The target is a bacterial S-adenosylmethionine decarboxylase proenzyme.

Target sequence: MRALGRHLLCEYHGCDRELLNRPEAIRTHLLAAVTKAGATPVQDMVHAFSPHGVTGVVVIEESHFSIHTWPEYGYAAVDLFTCGETVDPWIAFEHLSRELRAASHSVIEMRRGLLPAPDGKLPHKPVV

Starting binder sequence: GKRLVLPVPYGKVSRIYHDGVKIYFDDDTVEVEYDGKTRILDIEDNRDLYLDENETFLYLDIEL

Predicted starting complex, target first:
């Protein structure tokens, strides 16, 4: 079996509450995490919810990074989905932990797109 | 000590990190690192691991 991608499901607790409610700061930190992980940003957006909370998404050549914040709880949920060999999403995880000033965190790394691969190679765009 | 009790989707989770506990999943082993100590558990020869009959979930019940 071989996976097409790696998906980090990140939980950040005890974060800086004011920071979690600043959409441009969230955008900046998410983009920096993309670059530090070795990924290539394609497009991004951020949305501020009323009365609190930010959602940020960065489309990368290697899939996506996203964040959802609950400033009222000091909590952020982050998705770091990557494919390819050159991106290390754990670097992005550690960067965001520092920048959000998380007091604690947990992460699960999932293998995504598990496919049979007799010689360990997967066709990227098979003909249908 | 600390006790770790959780189900994980079998074969789909490669790593867990939670408050200083690091867990690494390989094809047939689970490595648990905590407080400078490492335990390597074999899925087939275990008392701390249980794979359900449908091989959907691997249950961890680990004393750290």
């Amino acid at each position: 079996m071989r996976a097409l991608g790696r998906h980090l499901l990140c939980e950040y607790h005890g974060c800086d509450r004011e920071l979690l409610n600043r959409p441009e700061a969230i955008r900046t930190h998410l983009l920096a995490a993309v670059t530090k992980a070795g990924a290539t940003p394609v497009q991004d957006m951020v949305h501020a919810f009323s009365p609190h909370g930010v959602t940020g998404v960065v489309v990368i050549e290697e899939s996506h990074f996203s964040i959802h914040t609950w400033p009222e709880y000091g909590y952020a949920a982050v998705d770091l989905f990557t494919c390819g060999e050159t991106v290390d999403p754990w670097i992005a995880f550690e960067h965001l932990s520092r920048e959000l000033r998380a007091a604690s965190h947990s992460v699960i790394e999932m293998r995504r797109g598990l496919l049979p691969a007799p010689d360990g190679k997967l066709p990227h765009k098979p003909v249908v | 000590g600390k006790r770790l009790v959780l189900p994980v989707p079998y074969g789909k989770v490669s790593r867990i990190y939670h408050d200083g506990v690091k867990i690494y999943f390989d094809d047939d082993t689970v490595e648990v690192e905590y407080d400078g100590k490492t335990r390597i558990l074999d899925i087939e020869d275990n008392r701390d691991l249980y794979l359900d009959e449908n091989e959907t979930f691997l249950y961890l019940d680990i004393e750290l």

All structures and binding outcomes described here are computed predictions, not measurements.

The first variant changes binder Lys12 to Tyr, and predicted engagement of the target intensifies. The starting binder has no reliable placement to compare with, but the new loop residue forms a backbone-to-backbone hydrogen bond with target Arg111 and rests against target Leu114. An aromatic ring plausibly suits that nonpolar neighbour better than lysine does. This variant becomes the parent sequence, on which further substitutions are made.

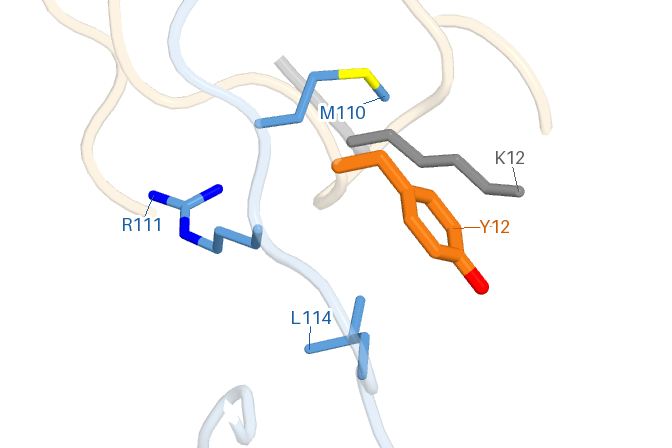
Lys12 to Tyr near target Met110, Arg111 and Leu114, with the old side chain gray, the new one orange and target residues blue. Here and below, any dashes link polar atoms that lie close in one sampled model; the discussion ignores those that don't recur across predictions.

Ser14 to Ala, Tyr17 to Glu and Ile62 to Met together are expected to make the binder more potent. Ala14 gives up serine's side-chain hydrogen bonds to target Glu109, but keeps the backbone pairing and packs against both Glu109 and Arg111. Glu17 preserves tyrosine's contacts with target Trp90 and Val107 and adds a hydrogen bond to His105, a natural partner for a carboxylate. Position 62 has no lasting target contact. The new bond may help, though no substitution is isolated, and all three are carried forward.

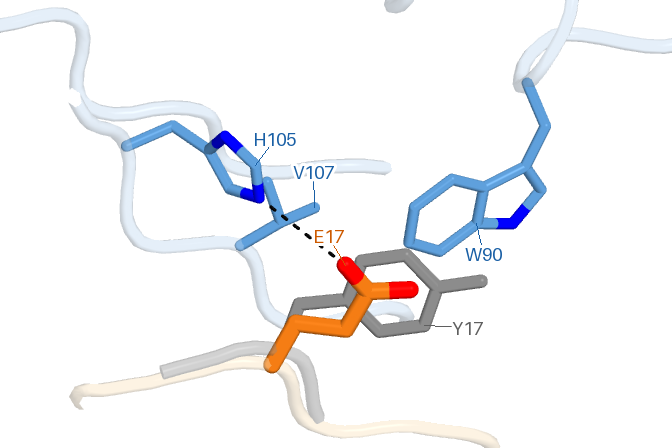
Tyr17 to Glu beside target Trp90, His105 and Val107.

With Val13 to Tyr and Arg15 to Val, the binder is predicted to grip far less tightly. In the parent sequence, the Val13 backbone bonds to target Arg111, while Arg15 lies against target Trp90 and pairs with the Glu109 backbone. The variant cannot be placed reliably. Valine may be too short to cover the tryptophan, or tyrosine may crowd the loop. Neither is kept.

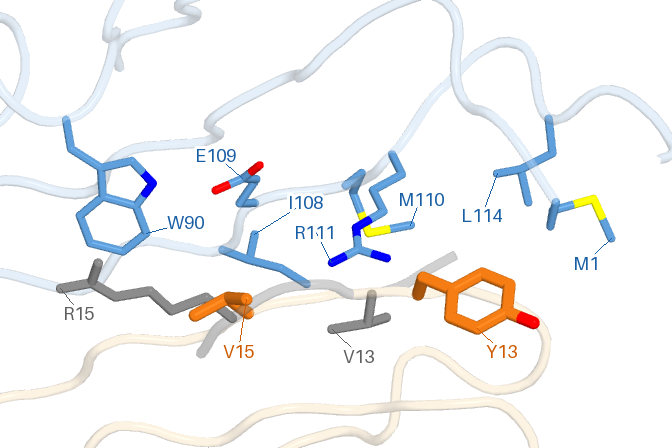
Val13 to Tyr and Arg15 to Val, with target residues including Trp90, Glu109 and Arg111.

Modelled engagement wanes with Tyr12 to Lys and Arg39 to Lys, and both are dropped. Lys12 retains the backbone bond to target Arg111 but loses the Leu114 packing, and binder Glu17 loses its bond to target His105. Position 39 has no steady contact either way, so losing the ring is the likelier cause, consistent with the first variant.

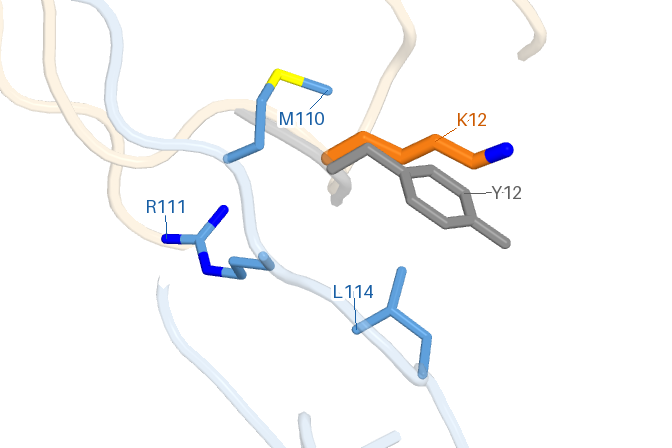
Tyr12 to Lys near target Met110, Arg111 and Leu114.

Gly11 to Leu, Ala14 to Pro and Thr56 to Asn are predicted to render the binder far less potent. No dependable complex emerges. In the parent sequence, the backbones of Gly11 and Ala14 bond to target Arg111 and Glu109 respectively, while Thr56 makes no sustained contact. Proline lacks the amide hydrogen used in strand pairing, and leucine restricts a loop more than glycine does, so either could be responsible. All three are discarded.

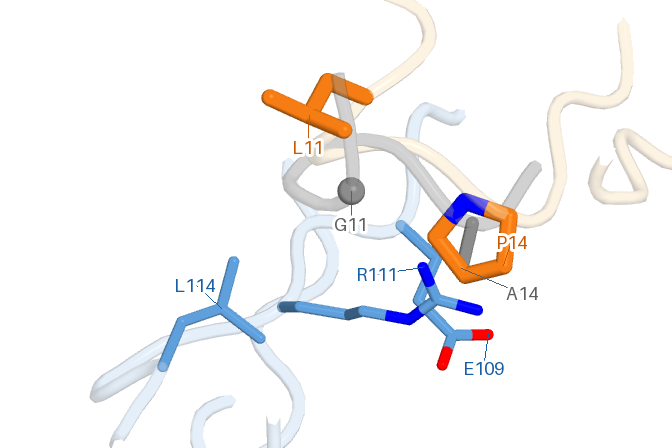
Gly11 to Leu and Ala14 to Pro alongside target Glu109, Arg111 and Leu114.

The form carrying Tyr12 to Glu, Glu33 to Val and Asp45 to Asn has a looser computed grip and is set aside. Glu12 keeps both contacts with target Arg111 and Leu114, and the other two positions have no stable partners on the target. A carboxylate may suit leucine less well than a ring does, but the contacts alone do not explain the decline.

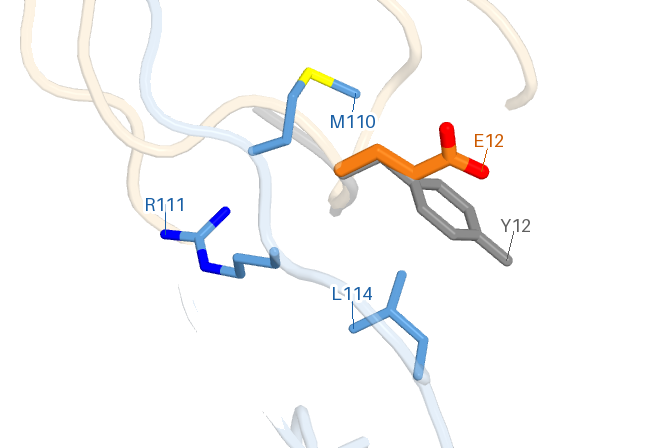
Tyr12 to Glu near target Met110, Arg111 and Leu114.

Predicted engagement also weakens with Leu60 to Ile. Neither side chain holds a target contact, yet the bond from binder Glu17 to target His105 disappears. Moving the side-chain branch may alter the binder's own packing and shift the interface indirectly. Leu60 stays.

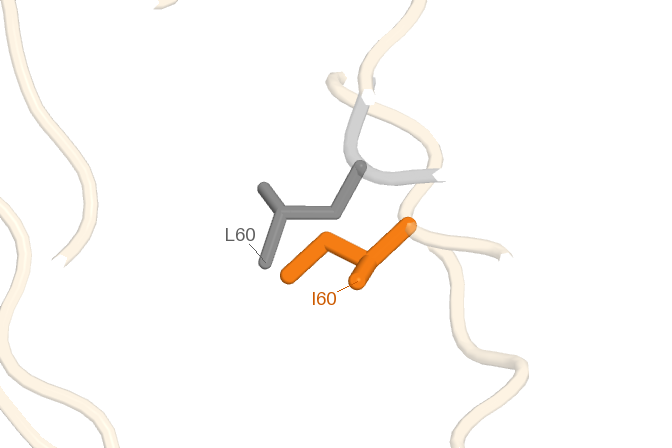
Leu60 to Ile, with no target residue near enough to be drawn.

Phe25 to Gln is expected to leave the binder much less potent. This strand position keeps its backbone hydrogen bond to target Arg111, and glutamine even adds a side-chain bond to the same residue. The loss therefore probably arises elsewhere, perhaps because the phenyl ring supports the binder's fold. The parent sequence keeps Phe25.

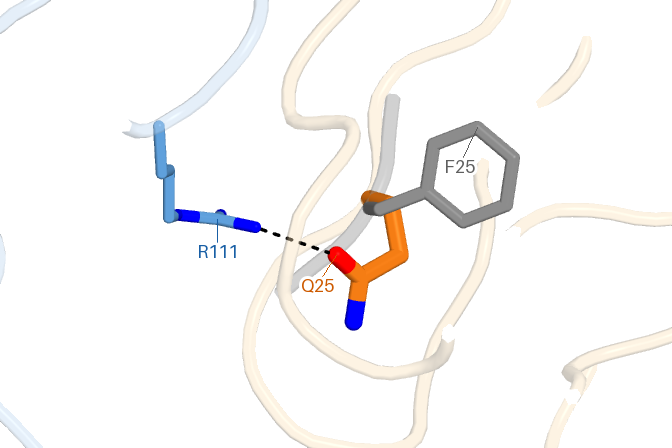
Phe25 to Gln beside target Arg111.

With Val13 to Asp and Arg15 to Tyr, the modelled grip is far looser. The binder has no reliable placement, so the earlier contacts with target Trp90, Glu109 and Arg111 can no longer be traced. A charge in place of valine could unsettle the loop, and tyrosine may be a poor stand-in for arginine. The effects cannot be separated, and neither substitution is retained.

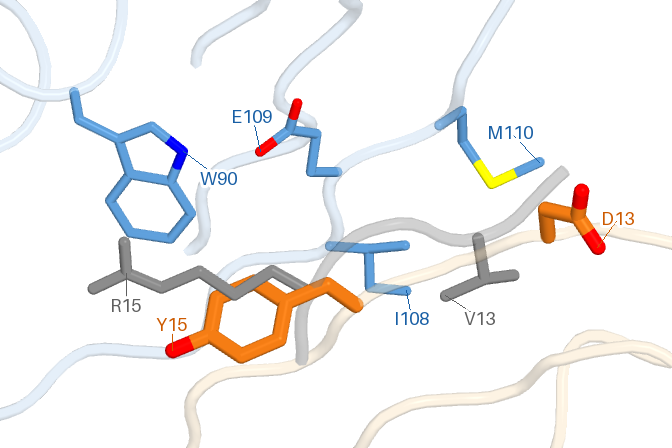
Val13 to Asp and Arg15 to Tyr among target Trp90, Ile108, Glu109 and Met110.

Computed engagement wanes for the variant combining Arg3 to His, Arg39 to Tyr and Glu55 to Thr. None of these binder positions touches the target consistently, before or after, so the contacts offer no explanation. The parent sequence stands.

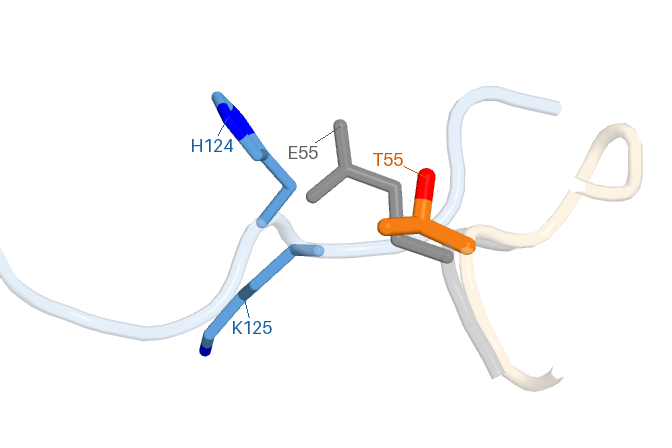
Glu55 to Thr near target His124 and Lys125, with the old binder overlaid on the new pose.

Tyr12 to Asn, Arg15 to His and Asp26 to Leu sharply reduce the binder's predicted potency. No credible bound arrangement remains. Shorter side chains replace those that meet target Leu114 and Trp90, which may matter more than changing Asp26, a binder residue that only grazes target Arg111. None is adopted.

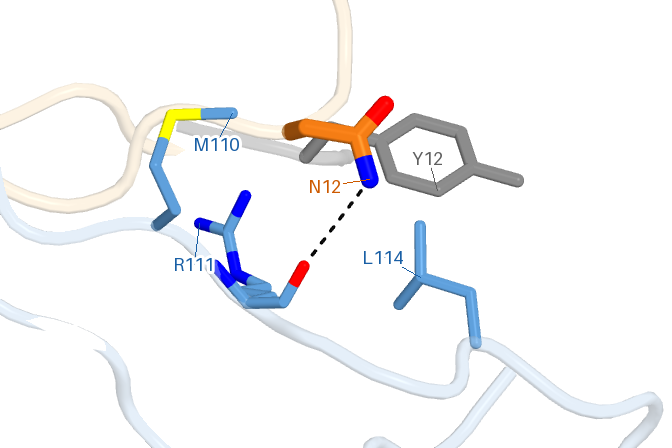
Tyr12 to Asn near target Met110, Arg111 and Leu114.

The Tyr10 to Leu form is predicted to grip more tightly and becomes the parent sequence. Tyrosine at this loop position has no persistent contact, whereas leucine brushes target Leu114. Two nonpolar side chains are compatible, but so faint a contact may not account for the whole gain.

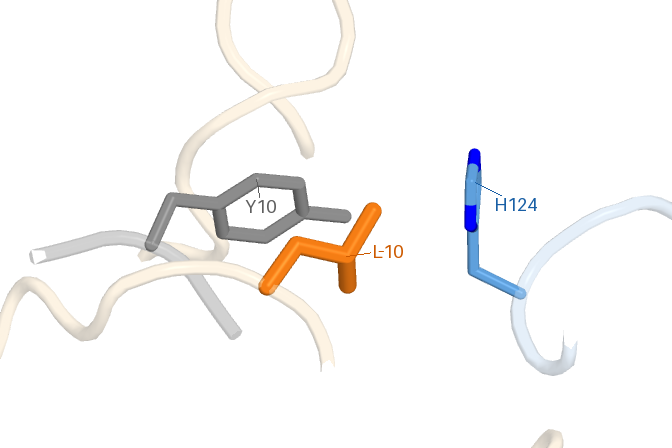
Tyr10 to Leu, shown with target His124.

With Pro7 to Val and Asn46 to Asp, modelled engagement intensifies, and both join the parent sequence. Neither position makes steady contact with the target in either form. Valine generally fits a strand better than proline, so position 7 may stabilize the fold, but the loop substitution could equally contribute.

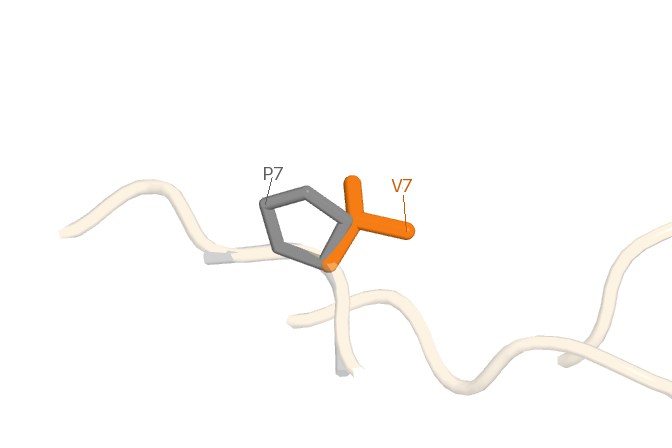
Pro7 to Val, with no target residue close enough to show.

Ala14 to Leu is expected to render the binder less potent. Leucine reproduces alanine's contacts with target Glu109 and Arg111, but binder Val13 loses its packing against target Met110, and the backbones of binder Val13 and Phe25 lose their bonds to Arg111. The extra bulk seems to displace neighbouring contacts, and Ala14 stays.

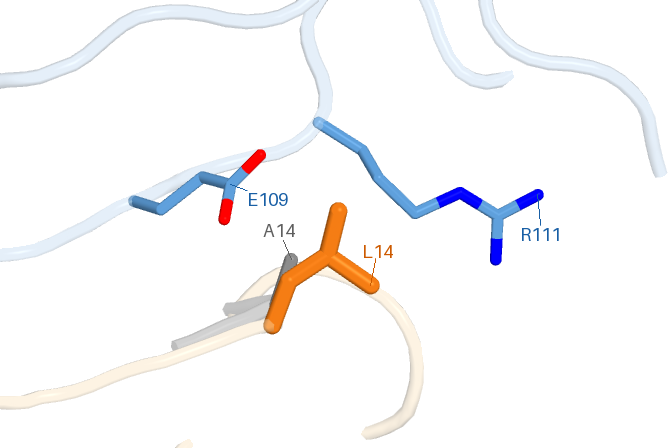
Ala14 to Leu beside target Glu109 and Arg111.

The form with Arg15 to Phe and Glu17 to Asp has a much weaker predicted grip and is not kept. Phe15 still meets target Trp90 and pairs with Glu109. Asp17 keeps the bonds to target His105 and Val107 but, being a methylene shorter, no longer reaches Trp90. Either that lost packing or the removal of arginine could be costly.

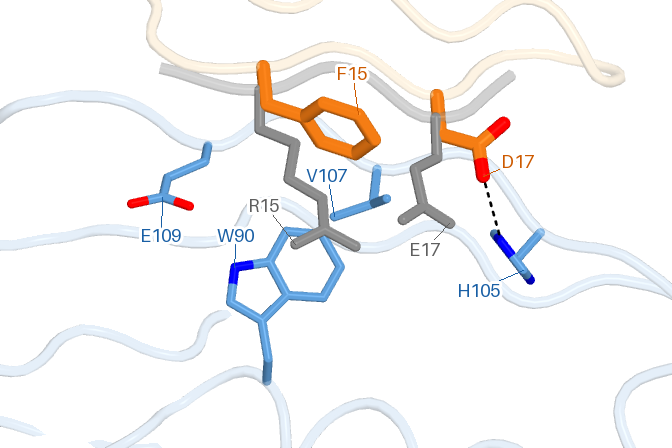
Arg15 to Phe and Glu17 to Asp with target Trp90, His105, Val107 and Glu109.

Computed engagement falls steeply with Arg15 to Met alone. Methionine preserves the contacts with target Trp90 and Glu109, and binder His18 gains packing against target Ser106, but binder Glu17 slips off Trp90. Length alone appears insufficient here. Arginine's charged, flat end may favor the tryptophan ring or help position Glu17. Arg15 is retained.

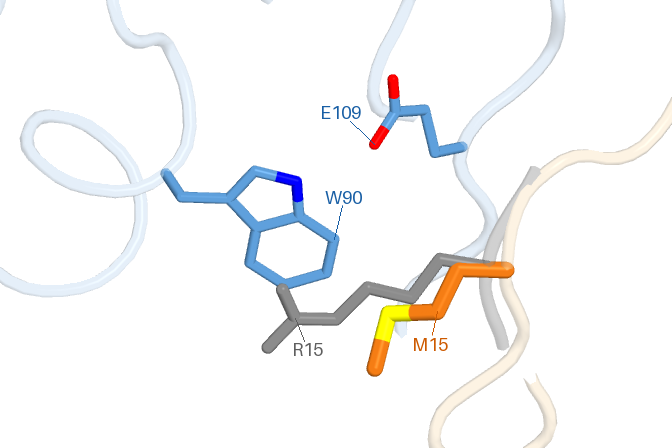
Arg15 to Met beside target Trp90 and Glu109.

The best design overall carries Pro7 to Val, Tyr10 to Leu, Lys12 to Tyr, Ser14 to Ala, Tyr17 to Glu, Asn46 to Asp and Ile62 to Met. It has a confidently modelled interface and is predicted to bind far better than the starting binder.

Final binder sequence: GKRLVLVVPLGYVARIEHDGVKIYFDDDTVEVEYDGKTRILDIEDDRDLYLDENETFLYLDMEL

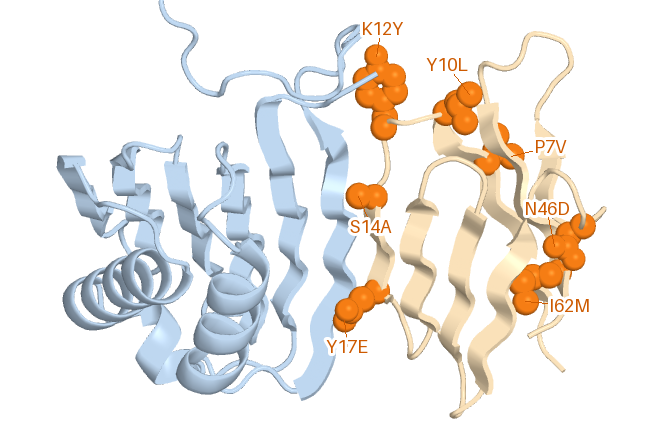
The final complex, with the target pale blue, the binder pale orange and side chains that differ from the start as orange spheres.

The predictions favor a binder whose residues 11 to 18 run along the target strand from His105 to Arg111, pairing backbone to backbone with Val107, Glu109 and Arg111. They favor an aromatic residue at binder position 12 against target Leu114, a small one at 14, and arginine at 15 against target Trp90. Glutamate at 17 reaches both Trp90 and His105, although its benefit is never tested alone. Binder Val13 and Ile16 supply nonpolar packing against target Met110 and Ile108, binder His18 bonds to target Ser106, and the backbones of binder Gly11, Val13 and Phe25 hold target Arg111. Around this core, the preferred binder residues are Leu10, Phe25 and Leu60.

The same predictions argue against lysine at 12, bulk at 14, replacing Arg15 and exchanging Phe25 for a polar residue such as glutamine. Proline in the pairing strand and substitutions at Gly11 or Val13 also look risky, though they appear only in combinations. An added hydrogen bond or a preserved contact does not by itself ensure stronger predicted binding.